Client: The target is a TetR/AcrR family transcriptional regulator from Nocardiopsaceae: MGTSRIGAPAPATDPDRPALPPMRRDAEDNRRRILRAAHECFRERGLDLPMAAVARRSGVGTATLYRRFPTKDALVMELFADSAAQYENVFDAALAHADPWRGMEYALRRCSILQVEGRVCSPEFAARFPSHAERHAREGREKLAAVLDRARGAGVVRAGITTDDVEMLFEAVGGLAASAEPHRRAQRLVSHLLASFAA

The starting nanobody is: QVQLAESGGGLVQPGGSLRLSCSASGGYTGGGAVGWYRQAPGKQRELVASIDFNLGGTTNYADSVKGRFTISRDNVEKRVYLEMNNLKPEDTAVYYCNAMGPFSQYWGQGTQVTVSS

In silico complex, binder last:
Amino acid sequence: MGTSRIGAPAPATDPDRPALPPMRRDAEDNRRRILRAAHECFRERGLDLPMAAVARRSGVGTATLYRRFPTKDALVMELFADSAAQYENVFDAALAHADPWRGMEYALRRCSILQVEGRVCSPEFAARFPSHAERHAREGREKLAAVLDRARGAGVVRAGITTDDVEMLFEAVGGLAASAEPHRRAQRLVSHLLASFAA
Amino acid sequence: QVQLAESGGGLVQPGGSLRLSCSASGGYTGGGAVGWYRQAPGKQRELVASIDFNLGGTTNYADSVKGRFTISRDNVEKRVYLEMNNLKPEDTAVYYCNAMGPFSQYWGQGTQVTVSS
Repeated sequence: MGTSRIGAPAPATDPDRPALPPMRRDAEDNRRRILRAAHECFRERGLDLPMAAVARRSGVGTATLYRRFPTKDALVMELFADSAAQYENVFDAALAHADPWRGMEYALRRCSILQVEGRVCSPEFAARFPSHAERHAREGREKLAAVLDRARGAGVVRAGITTDDVEMLFEAVGGLAASAEPHRRAQRLVSHLLASFAA
Repeated sequence: QVQLAESGGGLVQPGGSLRLSCSASGGYTGGGAVGWYRQAPGKQRELVASIDFNLGGTTNYADSVKGRFTISRDNVEKRVYLEMNNLKPEDTAVYYCNAMGPFSQYWGQGTQVTVSS
């Protein structure tokens, strides 16, 4: 079991996630390259990702790709798990920050980058893995609410700011993904909204 | 509170057409993705069509409806439509719209489409 104490992939209790053995260092490097390439293909084509294109873009051979991810579903589930883990790591770090305002700022800025770089959960994913899609939405919203509640409770965020307001920000930021400088423009939009959130 | 409402369902003969509409209220901007799903009695809910507004309105379709169904957005009315042409008895189902944001998913209550002679 390759589970660690820190931000590990989903535990073995997830019946939809294929059980994958622990890997050597060079195989883990290939995994990261494959997932990066898959994220790029996903942004271009959604979940209709041709496995050959992922192999080409990642720089691994097709045989290596299929040895690691025997089916497209296995790759898609790992792509989702990787994306979900990145959001979870951001929220955990935000909640652990000593300053509630700086924690919230970190969460909003980091999640905005993730939004610009690609969607975590698509309608096609939700059709194939409805329980995972529902859990991701619920758990993400709960963690976002916890970050906001902490900042509001400390008096650093206006009492009327809601999780819906922050979701609106992330939707707007996602719309910048096709723009010329999406990361820079996302950060500027976040800065304006953070100023308006301040108590 | 985000609320989705479907309309445009009904009874139609094989080969006929319907246009479903999905609208949202309660703070949802429509900036994420919208999907149309259907569920026939005794079957699992399946994705029929989707449109992702963050990627320039990229669309996806189930193979069973390609060439017959079209998903689109009217930015003036702030609605998402499903144009269904050349309807077949196997298209009979309750059709649901779904709106997805970063950490949110909302479903409408569904509209019945029945294709029968």

How does it sit?

Consultant: Numbering each chain sequentially, F103 of CDR3 nestles among the target's Y87, F91, G140, R141 and F170. The binder's A33, Y37, L47, S50 and M100 surround target P123, while CDR1 reaches target E171 and CDR2 meets target R43. All structures and binding outcomes here are computed, not measured. Throughout, mutated residues belong to the binder and their contacts to the target, and the template is the best design so far.

Client: L55 in CDR2 rests against R43. What does L55M do?

Consultant: Predicted binding is about the same, so the template stays. Methionine only grazes R43, suggesting that this contact matters little here.

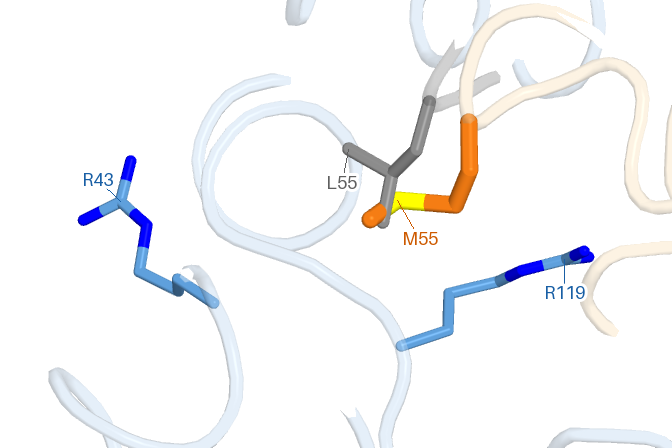
L55M beside target R43 and R119, with the old side chain gray, the new orange and target residues blue. Dashes in these pictures mark polar contacts in a single prediction; the description keeps to bonds found in a majority of the models.

Client: And T29Y with Q105A? T29 in CDR1 touches M168 and hydrogen-bonds to E171; Q105 in CDR3 skims A126, A133 and E134.

Consultant: The modelled interaction gets much weaker, and no reliable pose emerges. Tyrosine may be too bulky to replace threonine, but either mutation could be responsible.

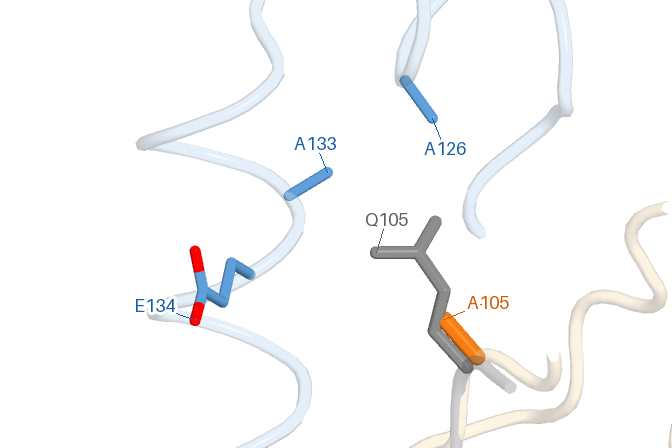
Q105A with target A126, A133 and E134.

Client: What about Y28L with N54D? Y28 in CDR1 brushes E171, and N54 in CDR2 lies against G174.

Consultant: This mutant is predicted to impair binding. L28 has no stable contact, D54 only skims G174 and G175, and binder T29 loses its M168 packing and E171 hydrogen bond.

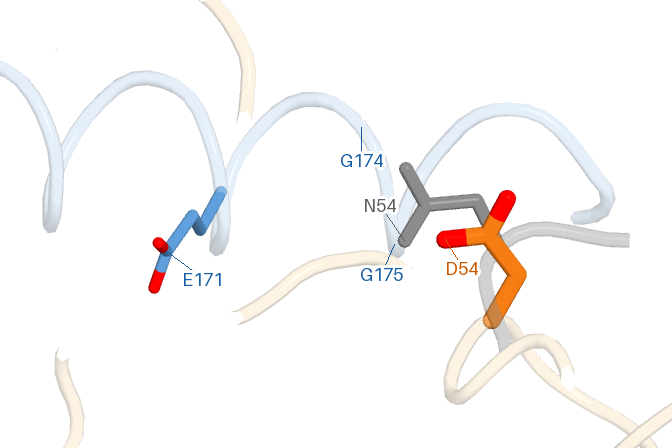
N54D with target E171, G174 and G175.

Client: Suppose L55Y comes with F103M, changing the R43 contact and the ring among Y87, F91 and F170?

Consultant: That is predicted to diminish binding sharply, leaving the nanobody's placement uncertain. Losing aromatic packing is a plausible cause, though L55Y may contribute.

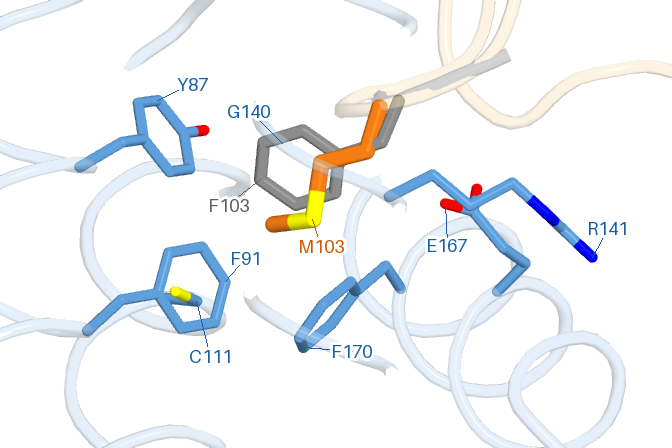
F103M amid target Y87, F91, R141 and F170.

Client: What does N54D do alone, at that G174 contact?

Consultant: The modelled interaction gets weaker. Aspartate sits loosely by E171, G174 and G175. It is about asparagine's size, so repulsion from the acidic E171 is a reasonable inference.

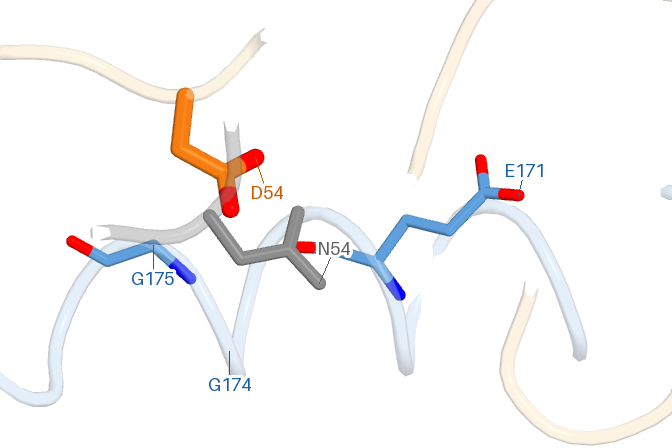
N54D near target E171, G174 and G175, with the old binder overlaid on the new pose.

Client: S50 in CDR2 touches P123, and M100 in CDR3 spans C121, S122, P123 and A126. How do S50F and M100H fare?

Consultant: Together they are predicted to impair binding. F50 meets the target's L47 and P123, but H100 retains only P123, and the binder's own L47 loses target E124. Rigid rings may fit poorly here.

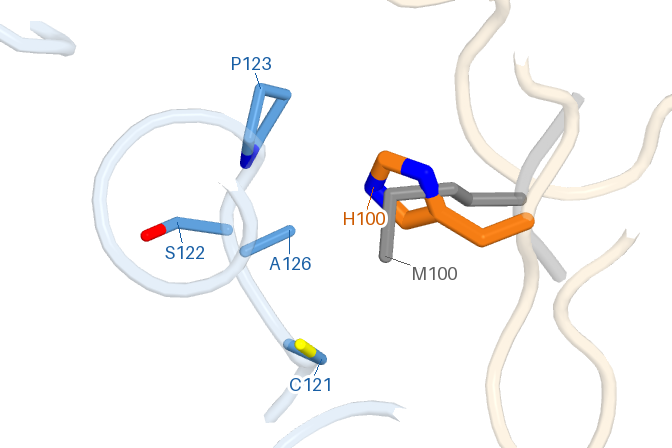
M100H with target C121, S122, P123 and A126.

Client: What about M100L at that same patch, plus D52N in CDR2, where D52 has no consistent contact?

Consultant: This mutant is predicted to improve binding and becomes the template. L100 packs against C121, S122 and P123, which N52 lightly touches. Binder S50 gains a hydrogen bond to target E124, while binder L55 and F103 reach target F42 and A137, respectively. Leucine may fit more snugly, or removing a negative charge may suit a site containing E124; the effects aren't separated.

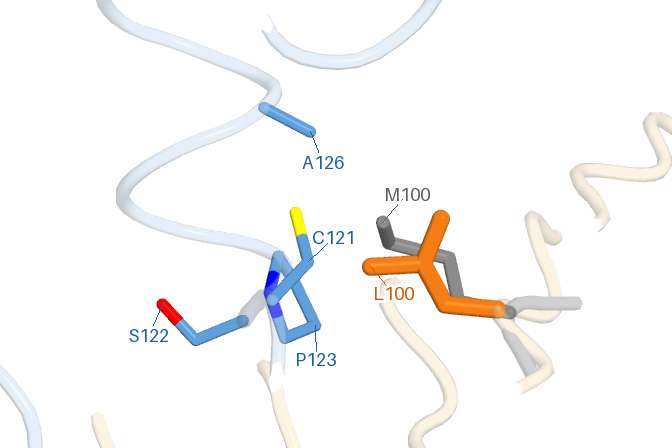
M100L with target C121, S122, P123 and A126.

Client: G35 in CDR1 grazes P123, and P102 in CDR3 contacts Q115, F170 and E171. What follows from G35Y with P102V?

Consultant: A far weaker modelled interaction, without a dependable pose. There may be no room for tyrosine beside P123, though valine could also distort CDR3.

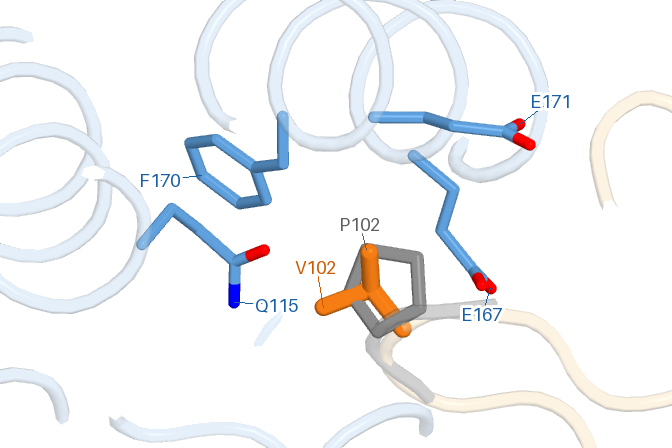
P102V with target Q115, E167, F170 and E171.

Client: And G35D beside P123, with Y106R in CDR3, where tyrosine brushes R141?

Consultant: These mutations are predicted to impair binding severely, again with no trustworthy pose. Burying aspartate could be costly, as could bringing two arginines together.

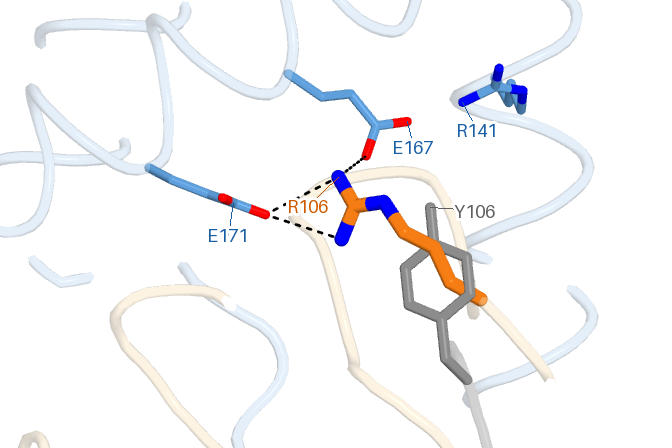
Y106R with target R141, E167 and E171.

Client: How about T29I with N52T? T29 touches M168 and hydrogen-bonds to E171, while N52 skims C121 through P123.

Consultant: The modelled interaction weakens. Neither new residue holds a contact, binder N54 loses target V120, and binder L55 leaves target F42 and R43. Losing T29's hydroxyl may be part of the reason.

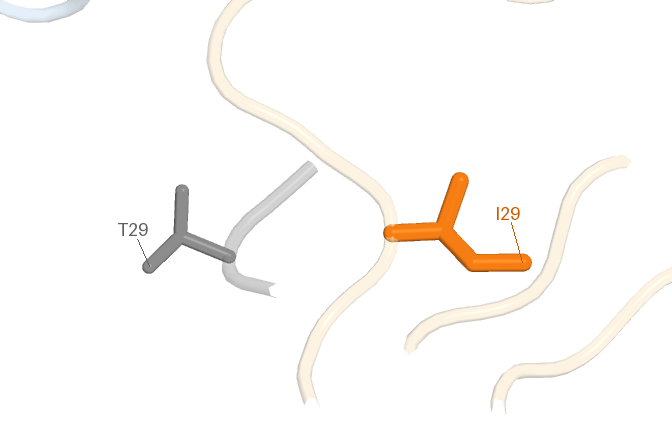
T29I, with the old binder overlaid on the new pose and no target residue near enough to draw.

Client: F103 now contacts Y87, F91, A137, G140, R141, E167 and F170. What does F103L do?

Consultant: It is predicted to diminish binding. Leucine keeps F91, G140 and a backbone hydrogen bond to E167, and reaches L144, but gives up packing with Y87 and F170, among others. This pocket apparently prefers a broad aromatic ring.

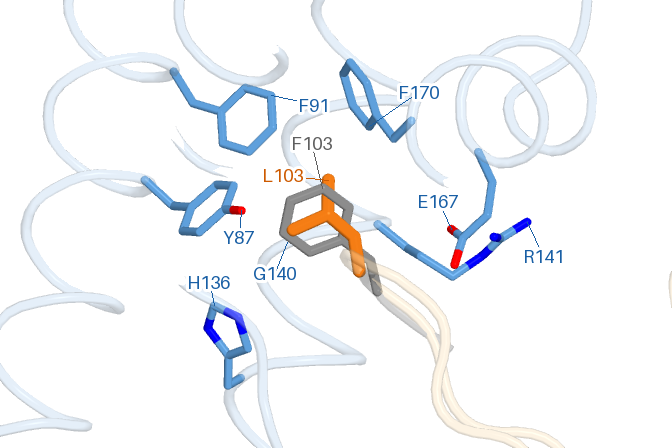
F103L amid target Y87, F91, G140 and F170.

Client: And P102L, replacing the proline against Q115, F170 and E171?

Consultant: The modelled interaction gets stronger, making this the template. L102 keeps Q115 and F170, adds Y87 and forms a backbone hydrogen bond to H136. Binder F103 gains target C111 but loses A137 and its E167 hydrogen bond, and binder N54 stops packing against target G174. Leucine probably reaches farther into the hydrophobic pocket, and removing proline frees the backbone.

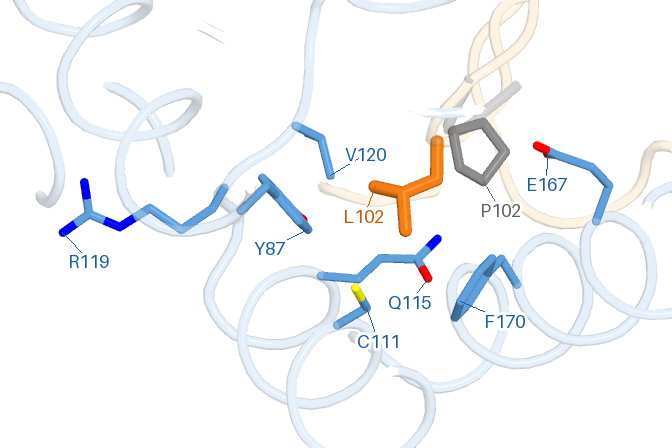
P102L with target Y87, C111, Q115 and F170.

Client: What if L102P restores proline there, while L100Q replaces the leucine on S122 and P123?

Consultant: That is predicted to diminish binding greatly. P102 resumes its earlier contacts, Q100 packs only against C121, and contacts with target V120, F42 and C111 are lost elsewhere. The drop seems larger than reversal alone explains, suggesting that polar glutamine suits position 100 poorly.

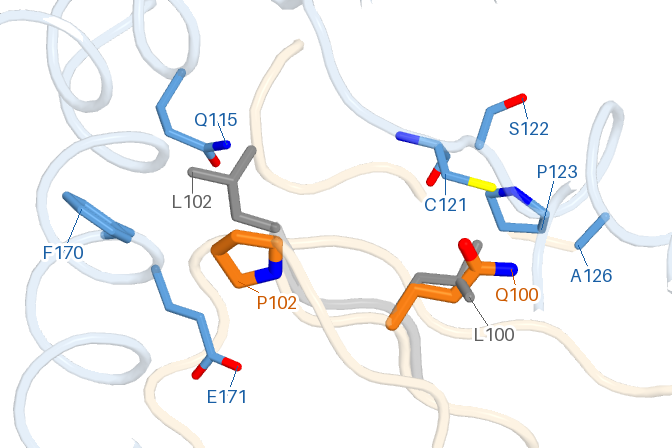
L102P and L100Q with target Q115, C121, P123 and F170.

Client: A33 in CDR1 sits on P123, and L55 on F42 and R43. What about A33K with L55W?

Consultant: The modelled interaction becomes much weaker. The pose shifts: K33 still meets P123, but W55 lands on A177, and binder S50 loses its hydrogen bond to target E124. Either larger side chain might force the move.

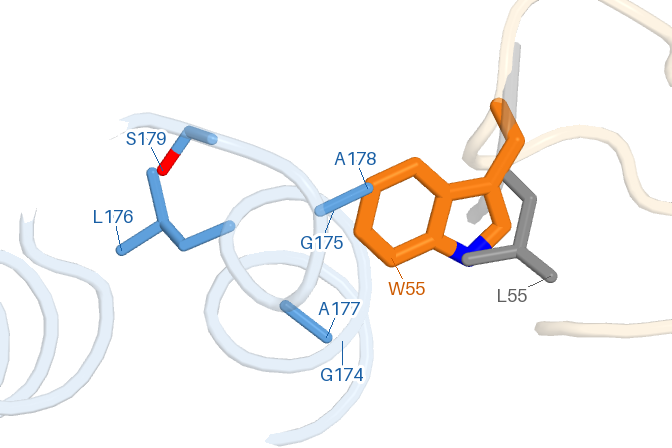
L55W near target G174 through S179, with the old binder overlaid on the new pose.

Client: And A33P at that P123 contact, with N54T? N54 now hydrogen-bonds to Q115 and touches V120.

Consultant: The pair is predicted to impair binding heavily. P33 keeps P123, T54 merely brushes Q115, G174 and A177, and binder Y28 loses its packing against target E171. The missing amide or proline's backbone constraint could be responsible.

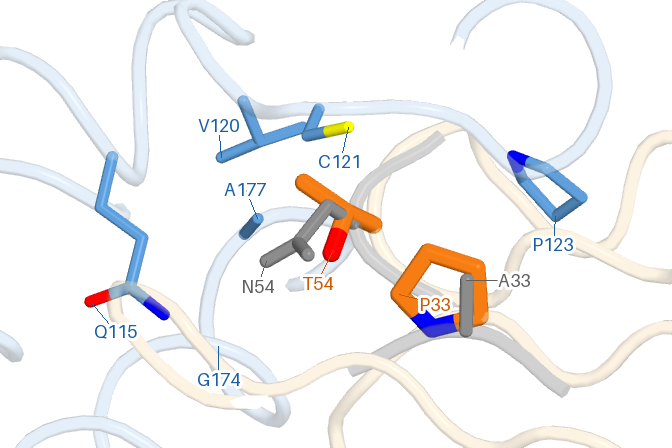
N54T and A33P with target Q115, V120 and P123.

Client: What about N54G alone, at the Q115 and V120 contacts?

Consultant: It weakens the modelled interaction. Glycine only grazes G174 and A177. Since aspartate also fared worse, asparagine's neutral amide seems well matched here.

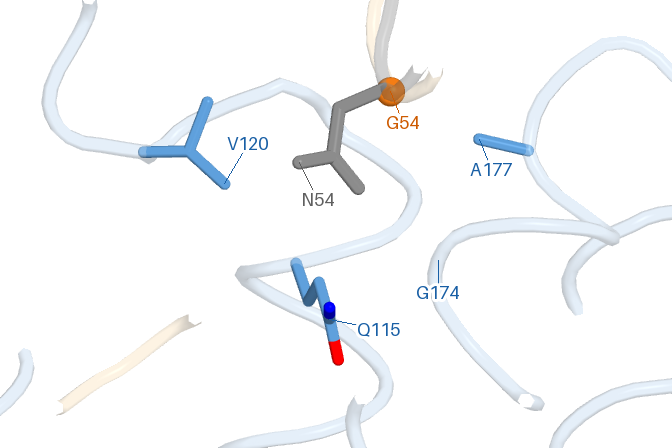
N54G with target Q115, V120, G174 and A177.

Client: In CDR1, Y28 leans on E171, and G31 skims E171, G174 and G175. What happens with Y28A and G31S?

Consultant: Predicted binding is essentially unchanged, and the template stays. A28 scarcely reaches E171, while S31 settles against it, perhaps compensating.

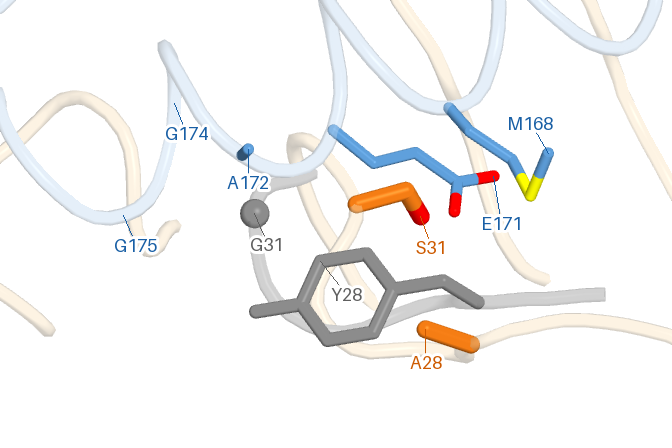
Y28A and G31S with target M168, E171, G174 and G175.

Client: S104 in CDR3 lightly touches A137 and E167. How does S104R fare?

Consultant: It is predicted to diminish binding. Arginine packs against R141 and E167, hydrogen-bonds to T163 and forms a salt bridge with D164. Binder F103 gains a backbone hydrogen bond to target R141 but loses C111. These mostly added contacts don't explain the decline.

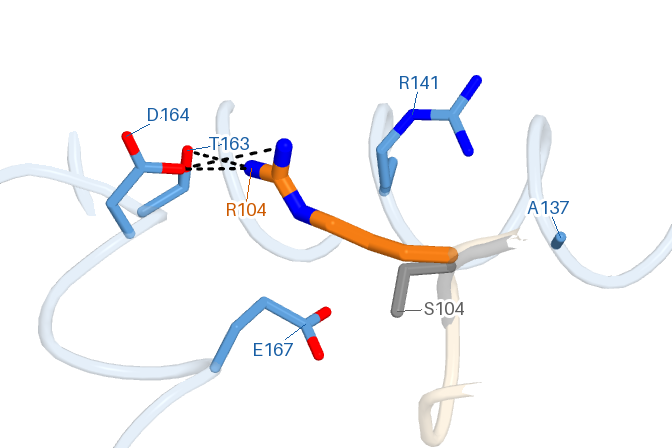
S104R with target A137, R141, T163, D164 and E167.

Client: Which design is best overall?

Consultant: The template carrying D52N, M100L and P102L, which together are predicted to boost binding greatly over the start, with a confidently modelled interface: QVQLAESGGGLVQPGGSLRLSCSASGGYTGGGAVGWYRQAPGKQRELVASINFNLGGTTNYADSVKGRFTISRDNVEKRVYLEMNNLKPEDTAVYYCNALGLFSQYWGQGTQVTVSS

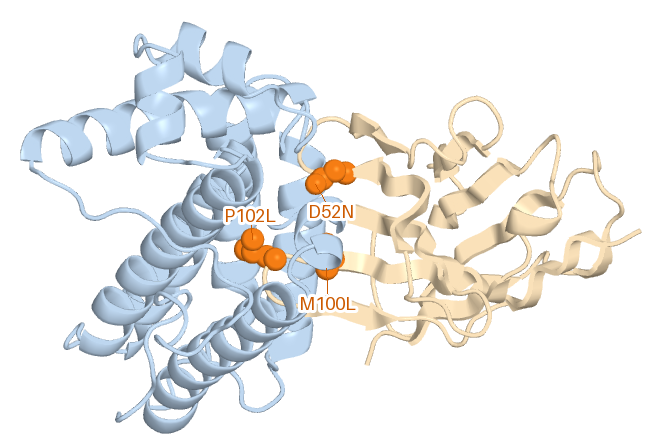
The final complex, with the target pale blue, the binder pale orange and changed side chains as orange spheres.

Client: What does this target want from a binder?

Consultant: The predictions favor an aromatic F103 and an aliphatic L102 in the pocket lined by target Y87, F91 and F170. Around target P123, they favor the binder's hydrophobic L100 paired with neutral N52, supported by framework Y37 and L47. Small residues at binder positions 33, 35 and 50 and a hydrogen-bonding T29 also look preferable, though those changed only in pairs. Binder N54 supplies a neutral amide for target Q115, and binder L55 covers target F42 and R43.

They argue against removing the ring at 103, aspartate or glycine at 54, and arginine at 104. More tentatively, they discourage polar residues at 100 and added bulk or charge around target P123.